# Sequence changes in an antibody Fv modelled against a fish galectin

The starting design is an antibody Fv that sits against several strands and adjoining loops of a galectin from Cyprinodon variegatus. All structures and binding effects described here are computed, and none comes from experiment.

Target: GGTRRLNLVCLKHFLSNVPFPPRFYVNLRHLHGIALHYNPRLCENTVVRNSLLDGQWGTEERGGAMPFQKGQPFTLTIICKECSFRILVNEMFAHCFTHRFFPLHNINILEIDGDIQLTSVSF

Starting design: VH: QVQLVQSGAEVKKPGSSVKVSCKASGGSFSDMYISWVRQAPGQGLEWMGGILVIIDTANYAQKFQGRVTITADESTSTAYMELSSLRSEDTAVYYCARAGPSFLIGKVFAIWGQGTMVTVSS VL: DIQMTQSPSTLSASVGDRVTITCRASQSIFNYLAWYQQKPGKAPKLLIYKASTLQSGVPSRFSGSGSGTEFTLTISSLQPDDFATYYCQQNFIKPLTFGGGTKVEIK

Folding the sequences together gives this model.
Amino acid sequence: GGTRRLNLVCLKHFLSNVPFPPRFYVNLRHLHGIALHYNPRLCENTVVRNSLLDGQWGTEERGGAMPFQKGQPFTLTIICKECSFRILVNEMFAHCFTHRFFPLHNINILEIDGDIQLTSVSF
Amino acid sequence: QVQLVQSGAEVKKPGSSVKVSCKASGGSFSDMYISWVRQAPGQGLEWMGGILVIIDTANYAQKFQGRVTITADESTSTAYMELSSLRSEDTAVYYCARAGPSFLIGKVFAIWGQGTMVTVSS
Amino acid sequence: DIQMTQSPSTLSASVGDRVTITCRASQSIFNYLAWYQQKPGKAPKLLIYKASTLQSGVPSRFSGSGSGTEFTLTISSLQPDDFATYYCQQNFIKPLTFGGGTKVEIK
């Protein structure tokens, strides 16, 4: 039980010079699936959030802000609260994602890929 | 609408401390980044520090490190700035301001408190 | 710390004039720059963020430009309500820092 915090800091976000639609994702996952897939898509001007549980993608969540800019550095913080993930960009609230996976302590793998340059990651 | 209401003006003697409050309404306080900015009479704006409420983490400008403490009380939706070892140069209007929302990109202050005049005199 | 140098410190102008205020950062801040207007006895008011994006409710005669280290605020046709002090502010890296201000006065 209890509240866990997961902070991700990425000081630089460069999507310039990529010939295809710039995007990246951050996955918070357990061994068998993805508890949170956080996927900014700049050409769609949206951040897609979803889960992959038991081999199945859930319903996409696309509402809310688009806080990422092409070629601009950013910080991204994801905080695991009791009922939801709270996502901050540049230390400002951006999105909330209600938990679909339990128990929360099994979410222990971080994957990051796409059109970004990571400068730091911290916990 | 988010509003920030600050405590009233204070007159203090050199060497003492002042604690200014900033009460937030109309939003989720836990998600806020609250900054403190001061302005001496006839002078420009000076960022003192700020706090990211959700993780209770404060950062300070080097000039104020060691003299300023910024805190937040989630139960009352109130941020505080305490400045110690006051001197006459600390006479200023002290503002709290909220960064955001996130679509503004970076710590941009669209919402400010009304300001609190702190006068330091003997 | 990123130093913000704002010029001029004081500017005298007439209603209808085109006014340009400049702001220089000591290192690249990309487009993490905001402009504020402040009148005596009042808190600053946000005019522009992301260097060039106008805040809701701000008249279109205000515009911002620049990236990296050099930025400008332009008032295309000065109005009586525009006599105020203007500040730039970088929001790229803490500590957040302001320019020294530009007081726009009636000539």

Numbering is sequential along each chain. Antibody residues are marked VH or VL, and unmarked residues belong to the galectin.

VH D31 forms a salt bridge with R86 and rests against F93. In CDR-H2, VH L52 meets L88 and E91, VH I54 meets I79 and R86, and VH I55 reaches R5. In CDR-H3, VH A99 and VH S102 lie against M92, and VH I105 covers P67 and Q69. VH K107 and VL K94 both pair with E91. VL F30, VL Y32 and VL F92 surround P73, while VL N31 hydrogen-bonds to Q69.

Each round is compared with the parent sequence, the best design up to that point.

## Round 1: S to R at VH position 102, K to V at VL position 50

Predicted affinity decreases sharply with this pair, and the parent sequence is kept. VH S102 touches M92 and A94 and hydrogen-bonds to the F93 backbone, whereas VL K50 only grazes Q69. The variant cannot be placed reliably. A long, charged arginine may not fit the serine's site, but the two changes are not separated.

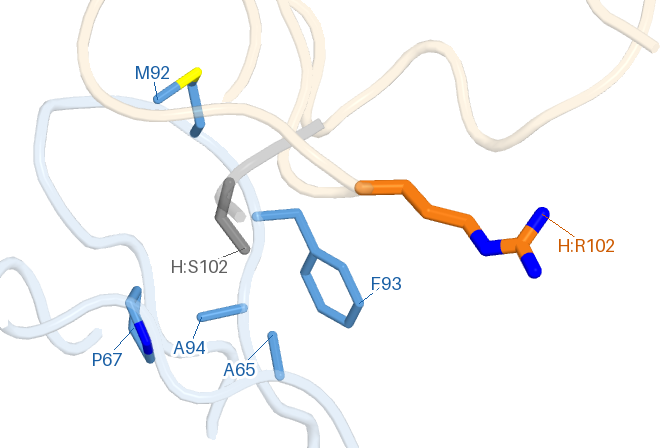
S to R at VH position 102, overlaid on the parent pose near M92, F93 and A94, with the old side chain gray, the new one orange and target residues blue. Dashes in these pictures mark polar contacts in a single prediction; some don't hold up in repeat predictions, and the text doesn't count them.

## Round 2: I to S at VH position 105

The serine variant is expected to be a stronger binder and becomes the parent sequence. Isoleucine's contacts with P67 and Q69 give way to a hydrogen bond with the P67 backbone. This loop edge may suit a small polar group better than a branched hydrocarbon.

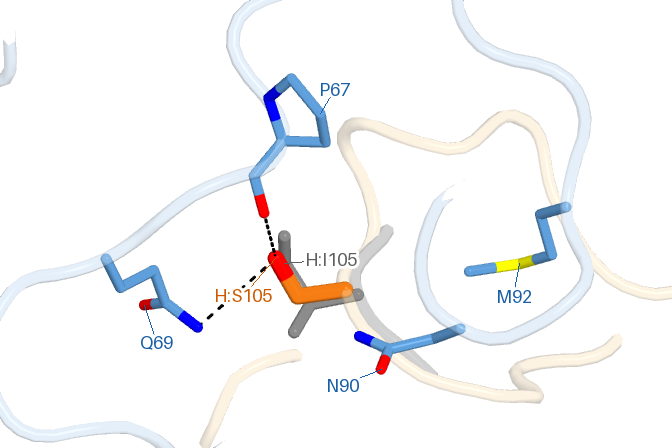
I to S at VH position 105, with P67, Q69, N90 and M92.

## Round 3: K to R at VH position 107

Predicted affinity decreases with arginine, so lysine stays. Both form a salt bridge with E91, but only lysine also lies snugly against it. Positive charge alone seems insufficient, perhaps because the broad guanidinium group fits less well.

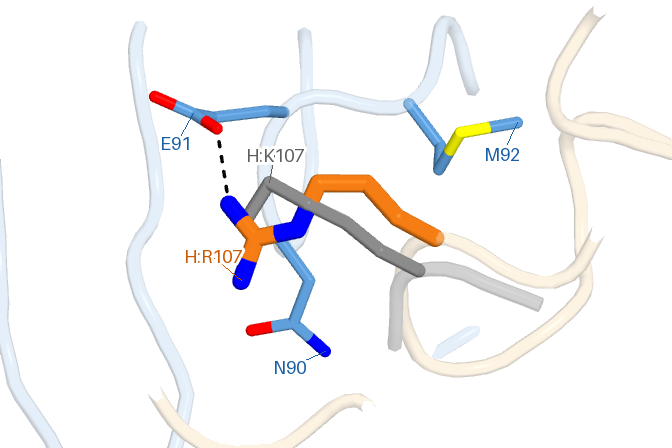
K to R at VH position 107, beside N90, E91 and M92.

## Round 4: F to M at VL position 30

Methionine gives what is expected to be a weaker binder and is not retained. It contacts G71 instead of P73, and VL Y32 also loses its packing and hydrogen bond with P73. New contacts with Q72, L88 and N90 apparently do not compensate. Aromatic rings stack well against proline, which may explain the preference.

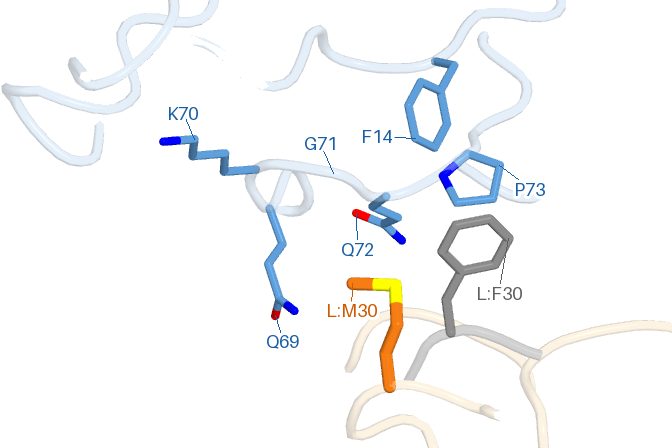
F to M at VL position 30, near G71, Q72 and P73.

## Round 5: S to Y at VH position 102

With tyrosine, predicted affinity decreases, and the parent sequence stands. The ring touches A65, F93 and A94, but the M92 contact and the hydrogen bond to the F93 backbone disappear. That bond may be worth more than the ring's added surface.

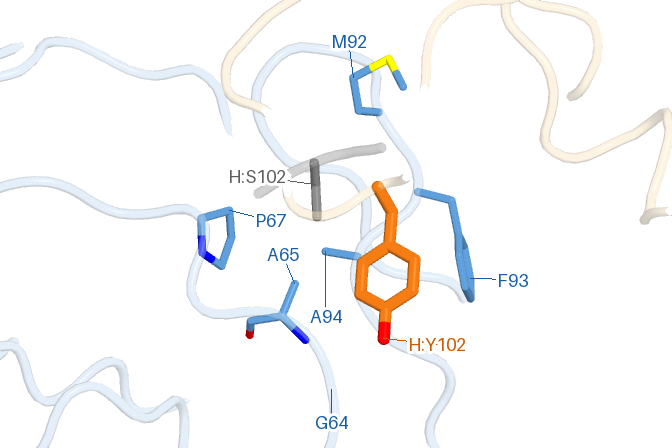
S to Y at VH position 102, with A65, M92, F93 and A94.

## Round 6: Y to R at VH position 33, F to V at VL position 92

This variant is expected to be a much weaker binder and is discarded. In the parent sequence, VH Y33 brushes E91 and VL F92 rests against P73. No dependable pose emerges once both rings are removed, so neither loss can be singled out.

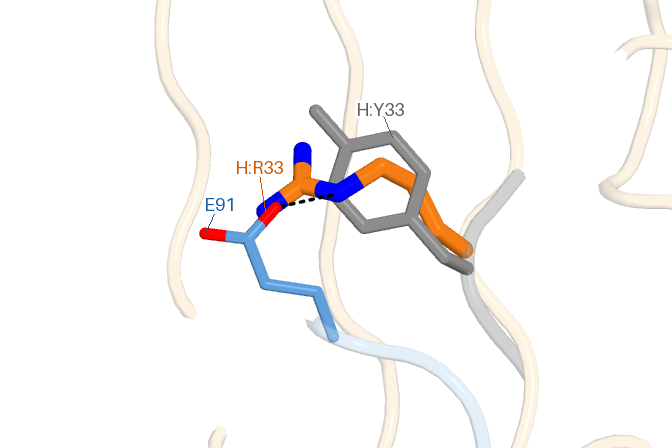
Y to R at VH position 33, near E91.

## Round 7: S to Y at VH position 105, K to Y at VH position 107, F to Y at VL position 30

Together, the three tyrosines bring a large decrease in predicted affinity, and none is kept. The binding geometry is uncertain. The changes remove the serine that bonds to P67 and a charge that pairs with E91, while enlarging the ring beside P73; their separate costs are unknown.

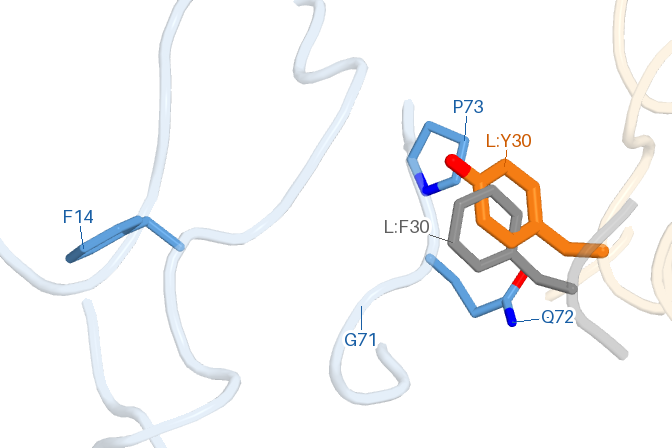
F to Y at VL position 30, with G71, Q72 and P73.

## Round 8: S to N at VH position 28, T to K at VH position 57

Predicted affinity increases, and both changes enter the parent sequence. Neither original residue has a stable target contact. VH N28 only skims R86, and VH K57 makes no lasting contact. Elsewhere, VH S105 gains contact with Q69 and a hydrogen bond from its backbone to N90. The benefit may be indirect, as the changed residues' contacts do not explain it.

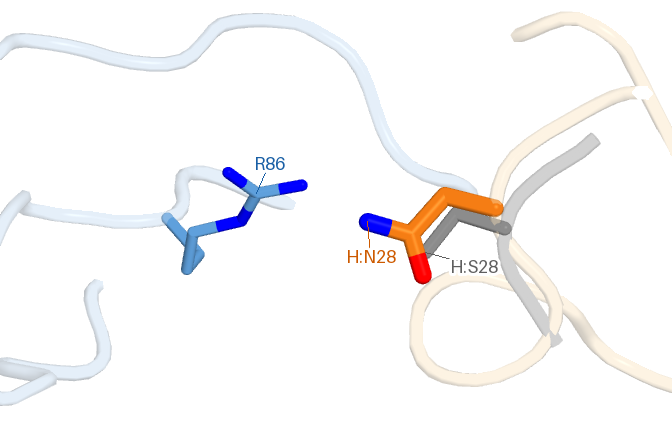
S to N at VH position 28, near R86.

## Round 9: S to N at VH position 102, L to G at VH position 104, N to S at VL position 31

The triple variant is expected to be a stronger binder and replaces the parent sequence. VH N102 still touches M92, but hydrogen-bonds to the V89 and M92 backbones instead of F93, a role suited to its compact amide. VH G104 bonds to Q69 through its backbone, where leucine had no stable contact. VL S31 keeps a backbone bond to Q72 but gives up asparagine's bond to Q69.

Nearby, VH F103 gains A65 and VH K107 gains M92, while VH S105 loses its P67 bond and Q69 contact, and VH Y33 slips off E91. The improvement belongs to the combination.

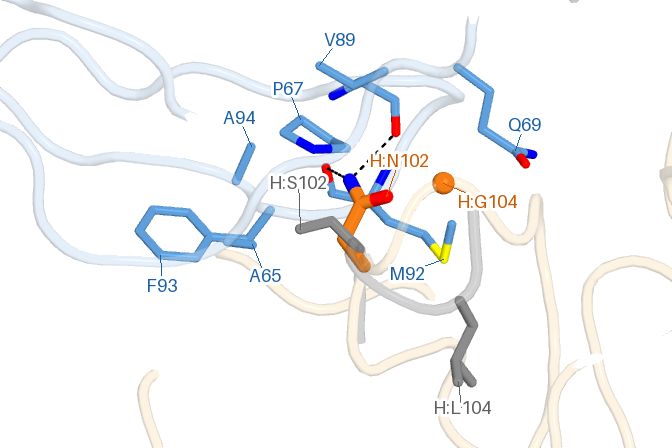
S to N at VH position 102 and L to G at VH position 104, with Q69, V89, M92 and F93.

## Round 10: G to A at VH position 106

Predicted affinity decreases steeply with alanine, so glycine stays. Glycine lightly touches N90 and M92, and alanine only M92. VH N102 loses its hydrogen bonds and its M92 contact, although VH S105 gains contacts with P67 and V89. The added methyl group probably shifts the loop, through crowding or by restricting its backbone.

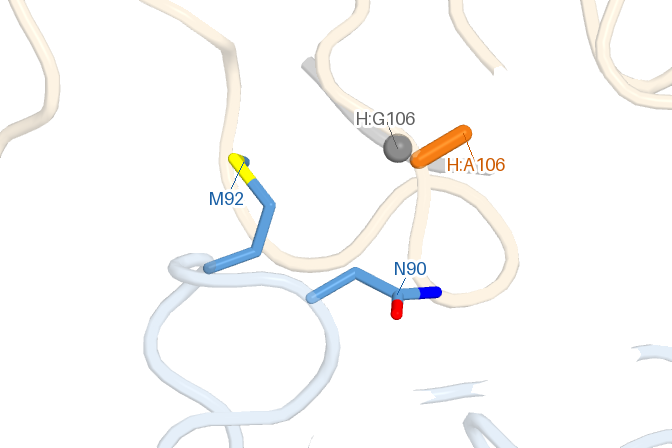
G to A at VH position 106, beside N90 and M92.

## Round 11: G to A at VH position 106, K to R at VH position 107, F to Y at VL position 30

This combination is expected to be a weaker binder and is set aside. VH A106 forms a backbone hydrogen bond with N90 and contacts E91 and M92, which may soften the loss. However, VH N102 again loses its bonds, and VH I55 leaves R5. VH R107 keeps only the E91 salt bridge, lacking lysine's N90 bond and close packing. VL Y30 preserves the P73 contact.

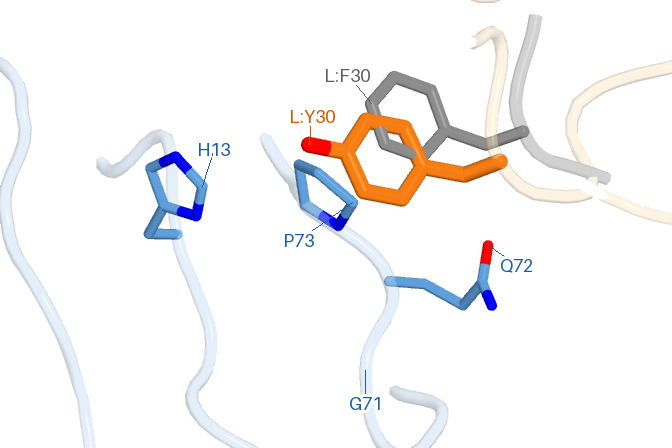
F to Y at VL position 30, near G71, Q72 and P73.

## Round 12: G to A at VH position 106, K to R at VH position 107, K to Y at VL position 94

A large decrease in predicted affinity leaves the parent sequence in place. Both lysine salt bridges to E91 vanish: VH R107 scarcely reaches it, and VL Y94 offers only packing and a neutral hydrogen bond. VH A106 grazes M92, and VH N102 is again disengaged.

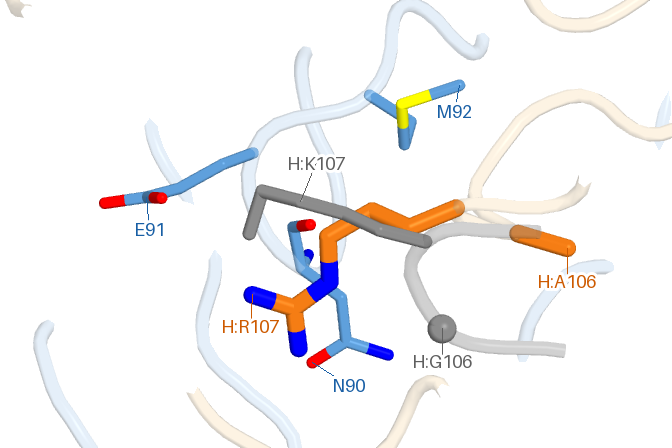
G to A at VH position 106 and K to R at VH position 107, with N90, E91 and M92.

## Round 13: G to N at VH position 100, G to D at VH position 106

Replacing both glycines gives what is expected to be a far weaker binder, and neither change is kept. Both glycines lie close to M92, and the variant has no trustworthy pose. Side chains could distort the loop, and aspartate might also repel E91.

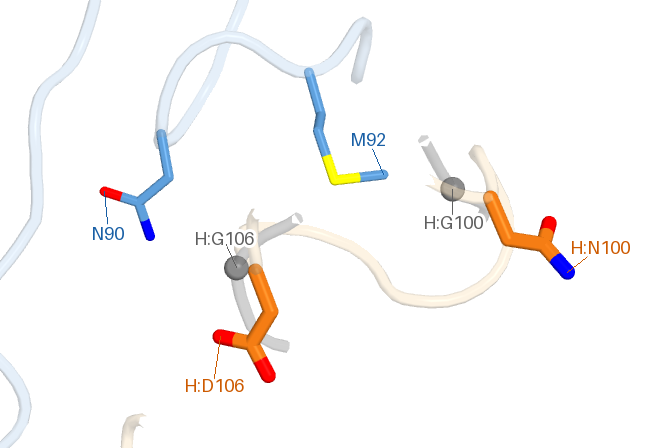
G to N at VH position 100 and G to D at VH position 106, near N90 and M92.

## Round 14: A to T at VH position 58, F to Y at VL position 30

Predicted affinity is essentially unchanged, and the parent sequence is retained. Neither residue at VH position 58 engages the target, while VL Y30 meets P73 as phenylalanine does. VH K57 gains a salt bridge with E91, without evident net benefit.

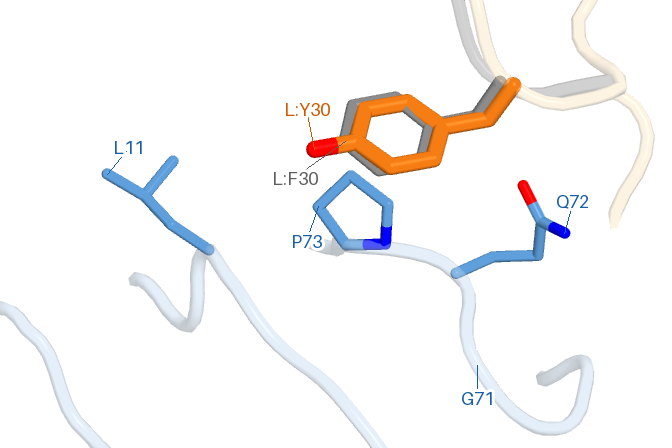
F to Y at VL position 30, alongside G71, Q72 and P73.

## Round 15: G to A at VH position 106, K to Y at VL position 94

Predicted affinity decreases markedly, and the pair is dropped. VL Y94 trades the E91 salt bridge for a hydrogen bond. With VH A106 just brushing M92, VH N102 loses its contacts again, while VH K57 gains E91 and VH S105 regains P67. Alanine alone causes a large predicted loss, so the tyrosine's contribution is unclear.

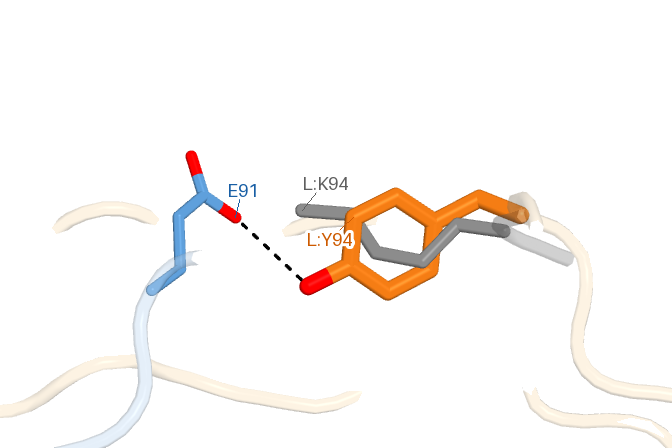
K to Y at VL position 94 near E91, with the old binder overlaid on the new pose.

## The final design and what the predictions favor

The best design is the round 9 variant, carrying VH N28, VH K57, VH N102, VH G104, VH S105 and VL S31. Its predicted affinity is far higher than that of the starting design, and its modelled interface is moderately confident.

Final design: VH: QVQLVQSGAEVKKPGSSVKVSCKASGGNFSDMYISWVRQAPGQGLEWMGGILVIIDKANYAQKFQGRVTITADESTSTAYMELSSLRSEDTAVYYCARAGPNFGSGKVFAIWGQGTMVTVSS VL: DIQMTQSPSTLSASVGDRVTITCRASQSIFSYLAWYQQKPGKAPKLLIYKASTLQSGVPSRFSGSGSGTEFTLTISSLQPDDFATYYCQQNFIKPLTFGGGTKVEIK

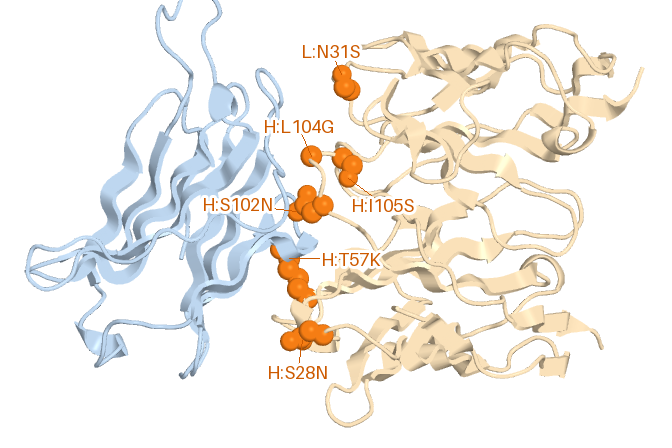
The whole final complex, with the target pale blue, the binder pale orange and side chains that differ from the start as orange spheres.

Against this galectin, the predictions favor a CDR-H3 that approaches the target backbone with small residues: a compact hydrogen-bonding side chain at VH position 102, serine over isoleucine at VH position 105, and glycine at VH position 106. VH G104 also fits, though it is never tested alone. E91 is best served by lysine at VH position 107, accompanied by VL K94. P73 favors an aromatic ring at VL position 30, alongside VL Y32 and VL F92. VH D31 against R86 and the hydrophobic VH L52, VH I54 and VH I55 complete the interface but are never varied.

The predictions argue against bulk at VH position 102, arginine at VH position 107, methionine at VL position 30 and, most consistently, adding a side chain at VH position 106.